# Mutating a minibinder against a Saganbacteria nucleotidyltransferase domain

The target was a polymerase beta nucleotidyltransferase domain-containing protein from Saganbacteria.

Target sequence: MKKKLNKKDIFKLIRTIVDKSINRVKPQKVILFGSYAYGNPNNDSDVDLLFIKNTKQSNLEKHRFVSSRIDHVLPLDILVKTDFEVDKRLKMGDPFYKEIIKKGRVLYEST

Starting binder: MSVKEQVRKLRRAQARLTAIVWRLIRDFFKEFKKLNPGISSEEVQDMKNLMKEGAIDSIFDIFQAIIKKVREENGEDDDEEEEEEEEEEEEE

Every verdict on binding here comes from a computed assessment of a predicted structure, and nothing was measured.

## Trial 1: A15I/E81Y

A15I/E81Y was predicted to be harmless, and the starting design remained the reference. In the binder's first helix, A15 rested against target P95, and the larger isoleucine simply kept that contact. In a binder loop, E81 had leaned on target M92, which tyrosine only grazed. The added bulk found no new partner.

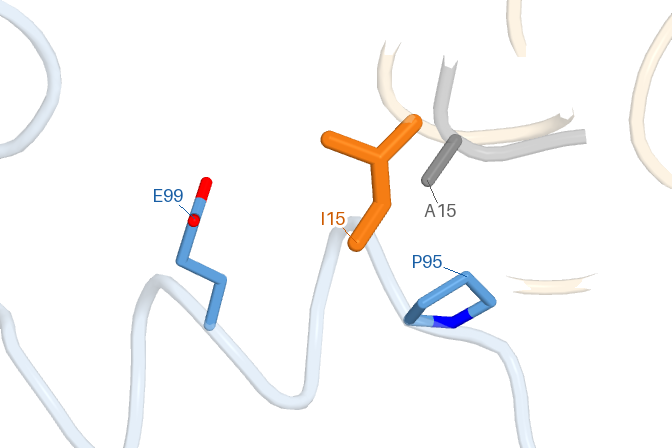
A15I near target P95 and E99, with the old side chain in gray, the new one in orange and target residues in blue. Dashes in these pictures mark polar contacts in a single prediction; the discussion ignores those that don't recur across predictions.

## Trial 2: R11D/W22K

R11D/W22K ranked far lower than the reference. Binder R11 had hydrogen-bonded to the backbone of target M92 and G93. Aspartate, short and unable to donate such bonds, only lay against target P95. Further along the first helix, lysine traded W22's contacts with the aromatic target residues F33 and F96 for salt bridges to target D48 and D77. The binder shifted, and either mutation could have been responsible.

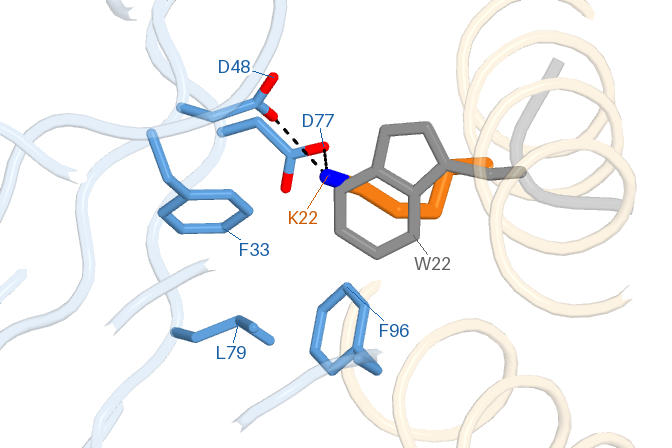
W22K with target F33, D48, D77, L79 and F96.

## Trial 3: E42T/I56R

E42T/I56R, both in the binder's second helix, was predicted to be harmful. Threonine gained a contact with target H72. Arginine still reached target F96, as isoleucine had, but brought a positive charge close to target R89. That repulsion is a plausible cause, though it was not tested alone. The first helix also lost contacts with target D94, P95 and F33.

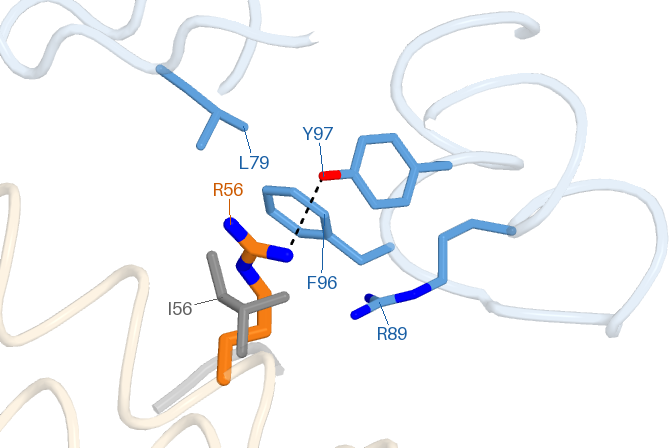
I56R among target L79, R89, F96 and Y97.

## Trial 4: E42W

On its own, E42W ranked level with the reference and was not kept. The binder's glutamate had only brushed target S68, whereas tryptophan settled against both S67 and S68 on a target helix. There was room for a large ring, but covering these small polar residues apparently offered little.

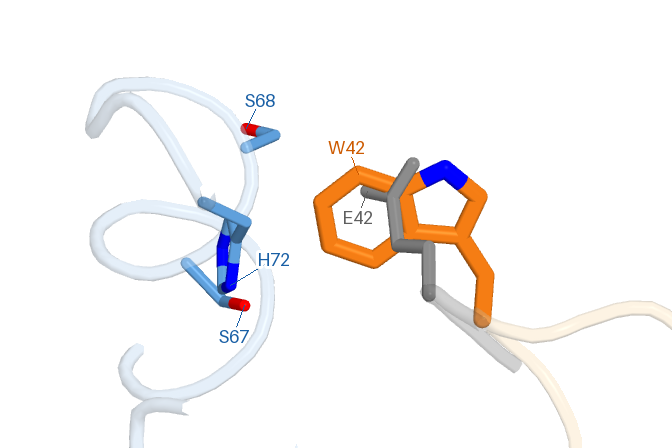
E42W beside target S67, S68 and H72.

## Trial 5: R11W/Q45N

The pair R11W/Q45N was predicted to be very harmful. Tryptophan lost R11's hydrogen bonds to the target backbone at M92 and G93, and hardly met the surface. At position 45, in the second helix, both amides made only glancing contacts. The lost bonds looked the likelier cause, since a rigid ring cannot reproduce arginine's reach and multiple donors.

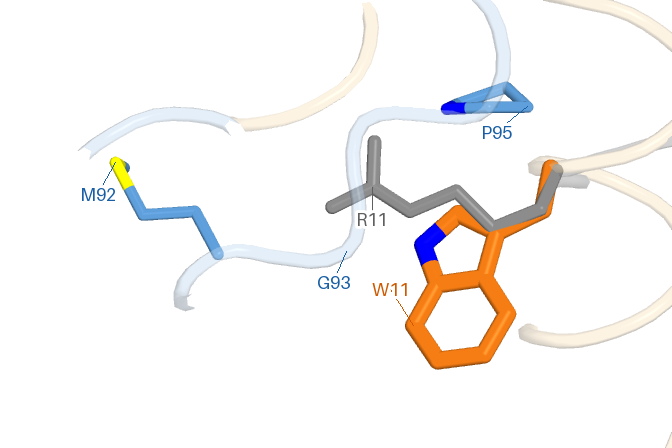
R11W near target M92, G93 and P95.

## Trial 6: Q45N/E85D

Q45N/E85D ranked higher and became the reference. Binder N45 only skimmed target H72 and L76, while D85, in the third helix, gave up the glutamate's faint contacts with target L90 and K98. Elsewhere, binder K52 gained a salt bridge to target D46. Neither mutated residue's contacts explain the improvement, but Q45N was evidently tolerable, which pointed further toward R11W in the previous trial.

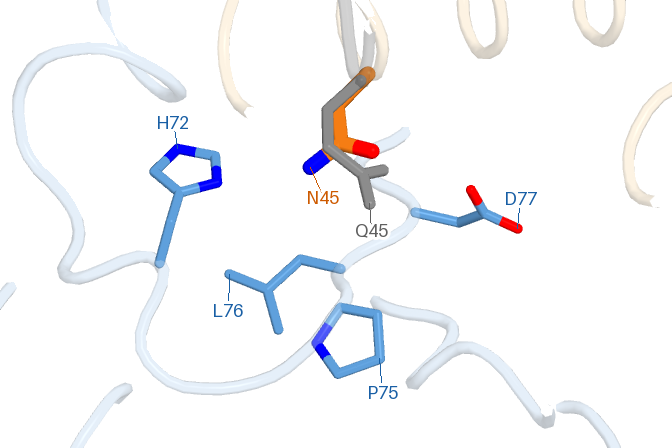
Q45N with target H72, P75, L76 and D77.

## Trial 7: I56A/D57E

With I56A/D57E, the design ranked far lower. In the reference, these second-helix neighbors supplied a nonpolar contact with target F96 and a salt bridge to target R89. The mutant could not be placed reliably on the target, so its contacts are unknown. Alanine may have been too small to reach F96, or the longer glutamate may have misplaced the charge.

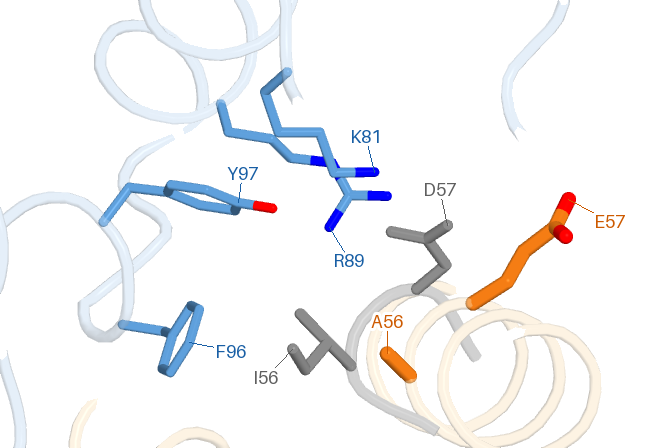
I56A/D57E with target K81, R89, F96 and Y97.

## Trial 8: Q64T/E82F

Q64T/E82F was predicted to be harmful. Binder position 64, in the second helix, only grazed target M92 before and after, and loop position 82 stayed in marginal contact with target K91. Binder E53 also lost its contact with target L79. These small differences leave the drop largely unexplained.

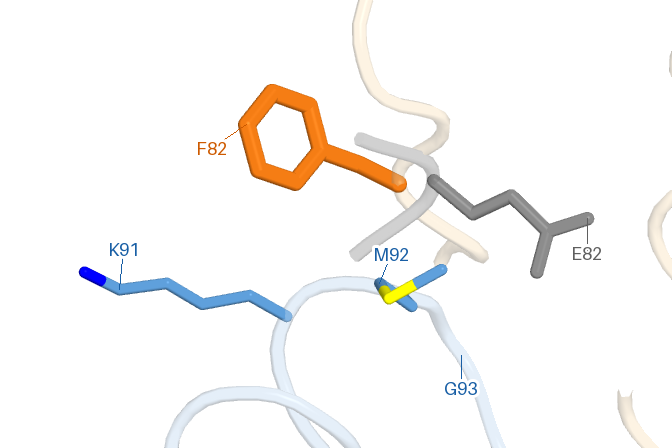
E82F near target K91, M92 and G93.

## Trial 9: E42K

The single mutation E42K was predicted to be helpful and was carried into the new reference. Where glutamate had hovered near target S67, S68 and H72, lysine lay against S68 and H72. Binder E82 also picked up a contact with target G93. Tryptophan had added contact here without benefit, so lysine's flexible reach or positive charge may have mattered, although it formed no salt bridge.

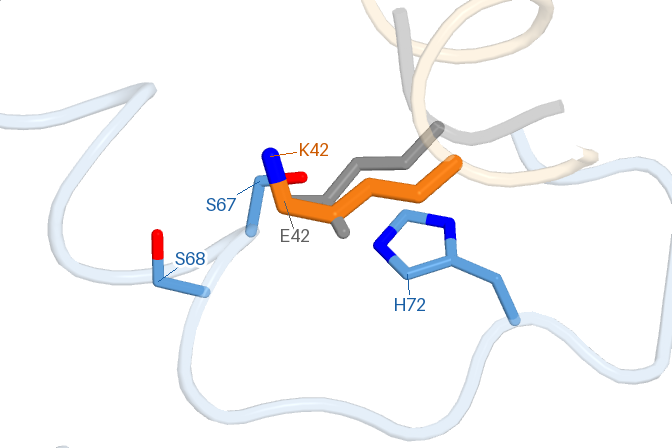
E42K beside target S67, S68 and H72.

## Trial 10: R11W/K48H

R11W/K48H ranked far below the reference. Tryptophan touched target P95 but again lacked the backbone hydrogen bonds to M92 and G93. In the second helix, K48 had formed salt bridges with target D46 and D77 and a hydrogen bond to the backbone of target L76. Histidine, shorter and mostly uncharged, kept none of these. The binder shifted, probably because polar anchors had gone from both helices.

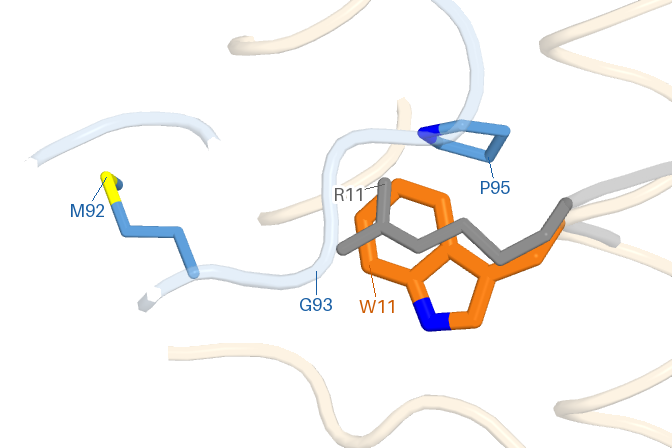
R11W with target M92, G93 and P95.

## Trial 11: N49S/I56V

N49S/I56V ranked higher, and both second-helix mutations joined the reference. Serine gave up the asparagine's hydrogen bond to target H63 but kept the one to the backbone of I78, on a target strand, and nestled against both residues. Valine retained target F96 while letting go of L79.

Nearby, binder L50 gained contact with target H63, and binder E53 and D57 engaged target K81, though binder K48 lost its backbone hydrogen bond. Smaller side chains may have let the helix seat better, but neither mutation was tested alone.

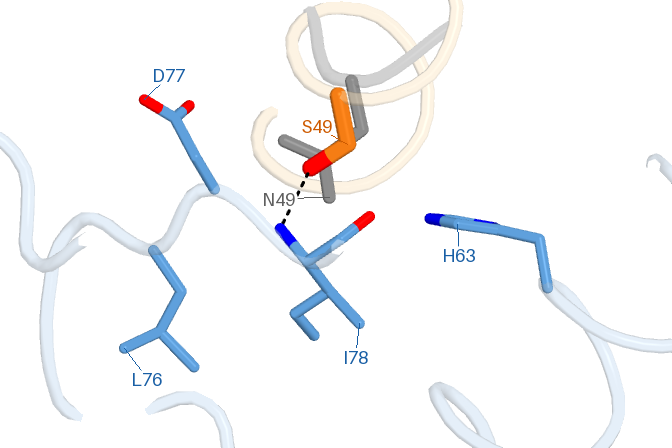
N49S among target H63, L76, D77 and I78.

## Trial 12: E90A

E90A was predicted to be harmless, and the reference stayed as it was. This loop position near the end of the binder had no lasting contact with the target as either residue, so removing its charge left the interface with little to gain or lose.

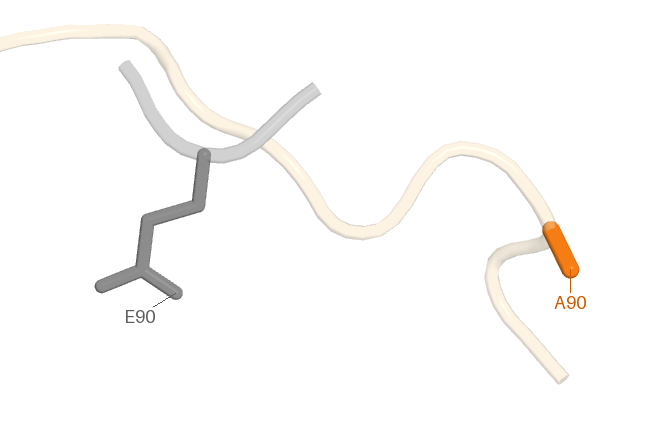
E90A, with the old binder laid onto the new pose and no target residue close enough to draw.

## Trial 13: E81Q

The ranking held steady with E81Q, which was not adopted. Both glutamate and glutamine in this binder loop only brushed target K91. Any attraction between the acid and that lysine seems to have counted for little.

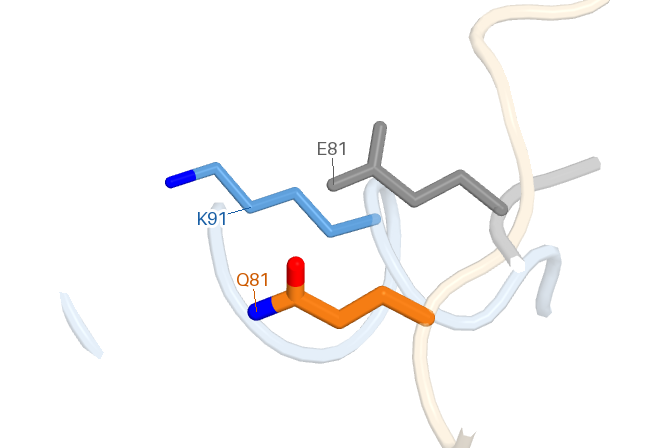
E81Q near target K91.

## Trial 14: D46G/K48F

D46G/K48F ranked lower. Binder D46 had rested against target H63 and hydrogen-bonded to target S67, and glycine had no side chain to do either job. Phenylalanine at 48 lost the salt bridges to target D46 and D77 and found no stable partner. Binder N45 also lost its hold on target P75 and L76. New contacts elsewhere apparently did not make up for these losses along the second helix.

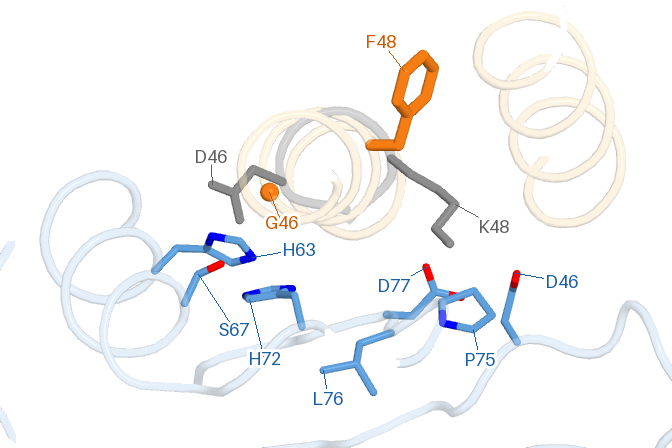
D46G/K48F with target D46, H63, S67, H72, P75, L76 and D77.

## Trial 15: E82F

Tried alone, E82F was predicted to be harmless and was not retained. The binder's loop exchanged a contact with target G93 for a slight one with K91, and binder S41 slipped off target H72. This suggests that Q64T, or the combination, caused the drop in trial 8, although the reference had changed since then.

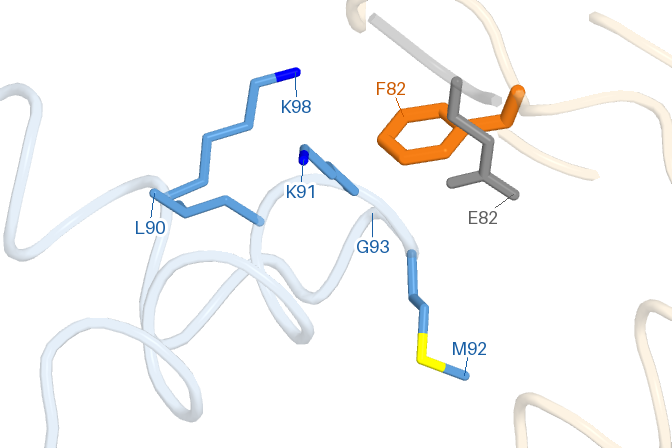
E82F near target L90, K91, M92, G93 and K98.

## Trial 16: W22R/S41L

W22R/S41L ranked about even with the reference, which stood. Arginine lost the tryptophan's contacts with target F33 and L79 but kept F96 and formed salt bridges to target D48 and D77. Meanwhile, binder K48 lost its own bridge to D77. In the second helix, position 41 moved from target H72 to the nonpolar V73 and L74.

Gains and losses may have balanced. A positive charge at 22 was tolerable in this setting, which casts more suspicion on R11D in trial 2.

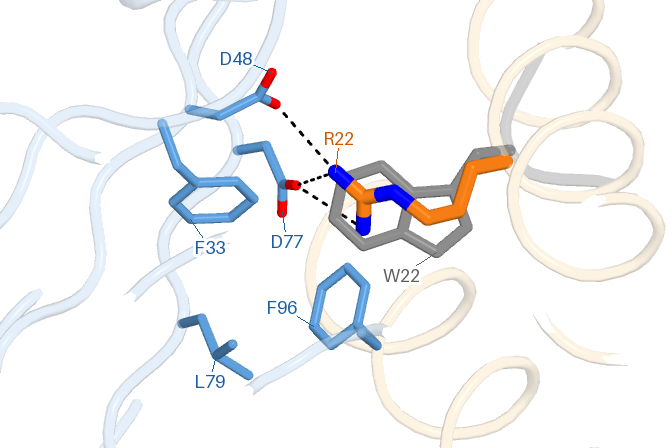
W22R with target F33, D48, D77, L79 and F96.

## Trial 17: Q14M/E83D

Q14M/E83D was predicted to be harmful. In the first helix, methionine preserved Q14's contact with target P95 but could not replace its hydrogen bond to target D94. Binder R11 and A15 also lost contacts with target G93 and P95, respectively, despite gains at binder D57 and F60. Position 83, in the third helix, had no steady partner either way, making Q14M the likelier cause.

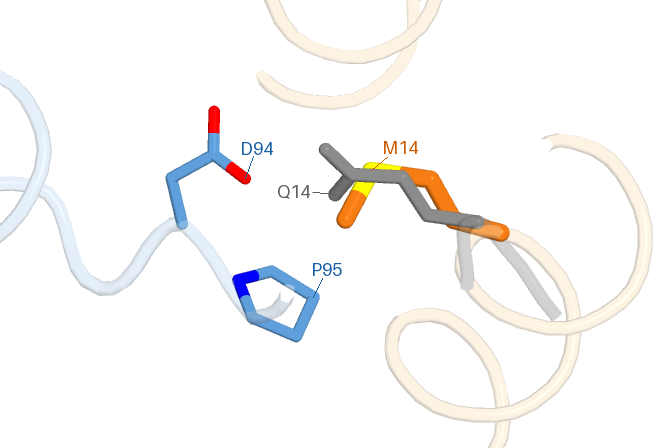
Q14M beside target D94 and P95.

## Trial 18: K48I/L50P

The design carrying K48I/L50P ranked lower. Isoleucine could not maintain K48's salt bridges to target D46 and D77. Proline at 50 kept target H63 but lost L60, and with no backbone NH it may also have strained the binder's second helix. Either mutation could account for the result.

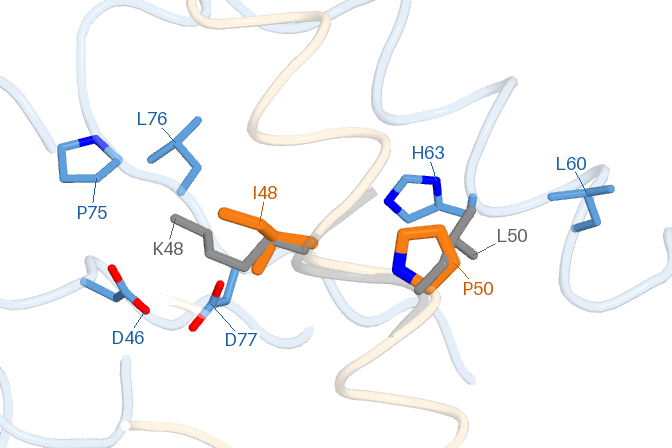
K48I/L50P with target D46, L60, H63, P75, L76 and D77.

## The best design and what the target favors

The best design came from trial 11 and carried E42K/Q45N/N49S/I56V/E85D. It ranked far higher than the starting binder, and its interface was predicted with confidence.

Final binder: MSVKEQVRKLRRAQARLTAIVWRLIRDFFKEFKKLNPGISSKEVNDMKSLMKEGAVDSIFDIFQAIIKKVREENGEDDDEEEEEDEEEEEEE

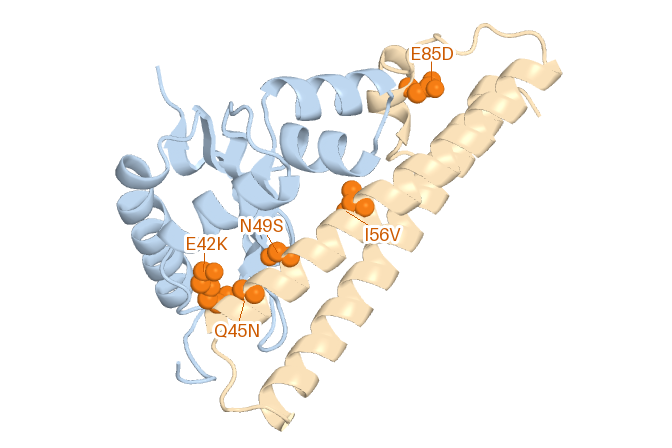
The final complex, with the target in pale blue, the binder in pale orange and side chains that differ from the start as orange spheres.

On the first helix, the predictions favored hydrogen-bond donors facing target residues 92 to 94: binder R11 for the backbone and Q14 for D94. Every design that replaced R11 ranked far lower, though each carried a second mutation. Binder W22 covered target F33, L79 and F96, but arginine was tolerated there alongside S41L.

The second helix carried most of the interface, with charges matched to the target. Binder K48 and K52 met target D46 and D77, while binder E53 and D57 met target K81 and R89. Between these, small polar residues, N45 and S49, bonded to the target's backbone, and binder D46 bonded to target S67. Nonpolar contact came from binder L50 at target L60, V56 at target F96, and F60 at target M92. Lysine at 42 was the only mutation predicted to help on its own.

The predictions argued against removing the charge at binder position 48, putting proline in the second helix, or placing arginine or alanine at 56, although all of these were seen in paired mutations. Single changes at loop positions 81, 82 and 90 made little difference, and extra bulk at 15 or 42 brought no gain. Overall, the models favored keeping the polar anchors and fitting modestly sized side chains between them.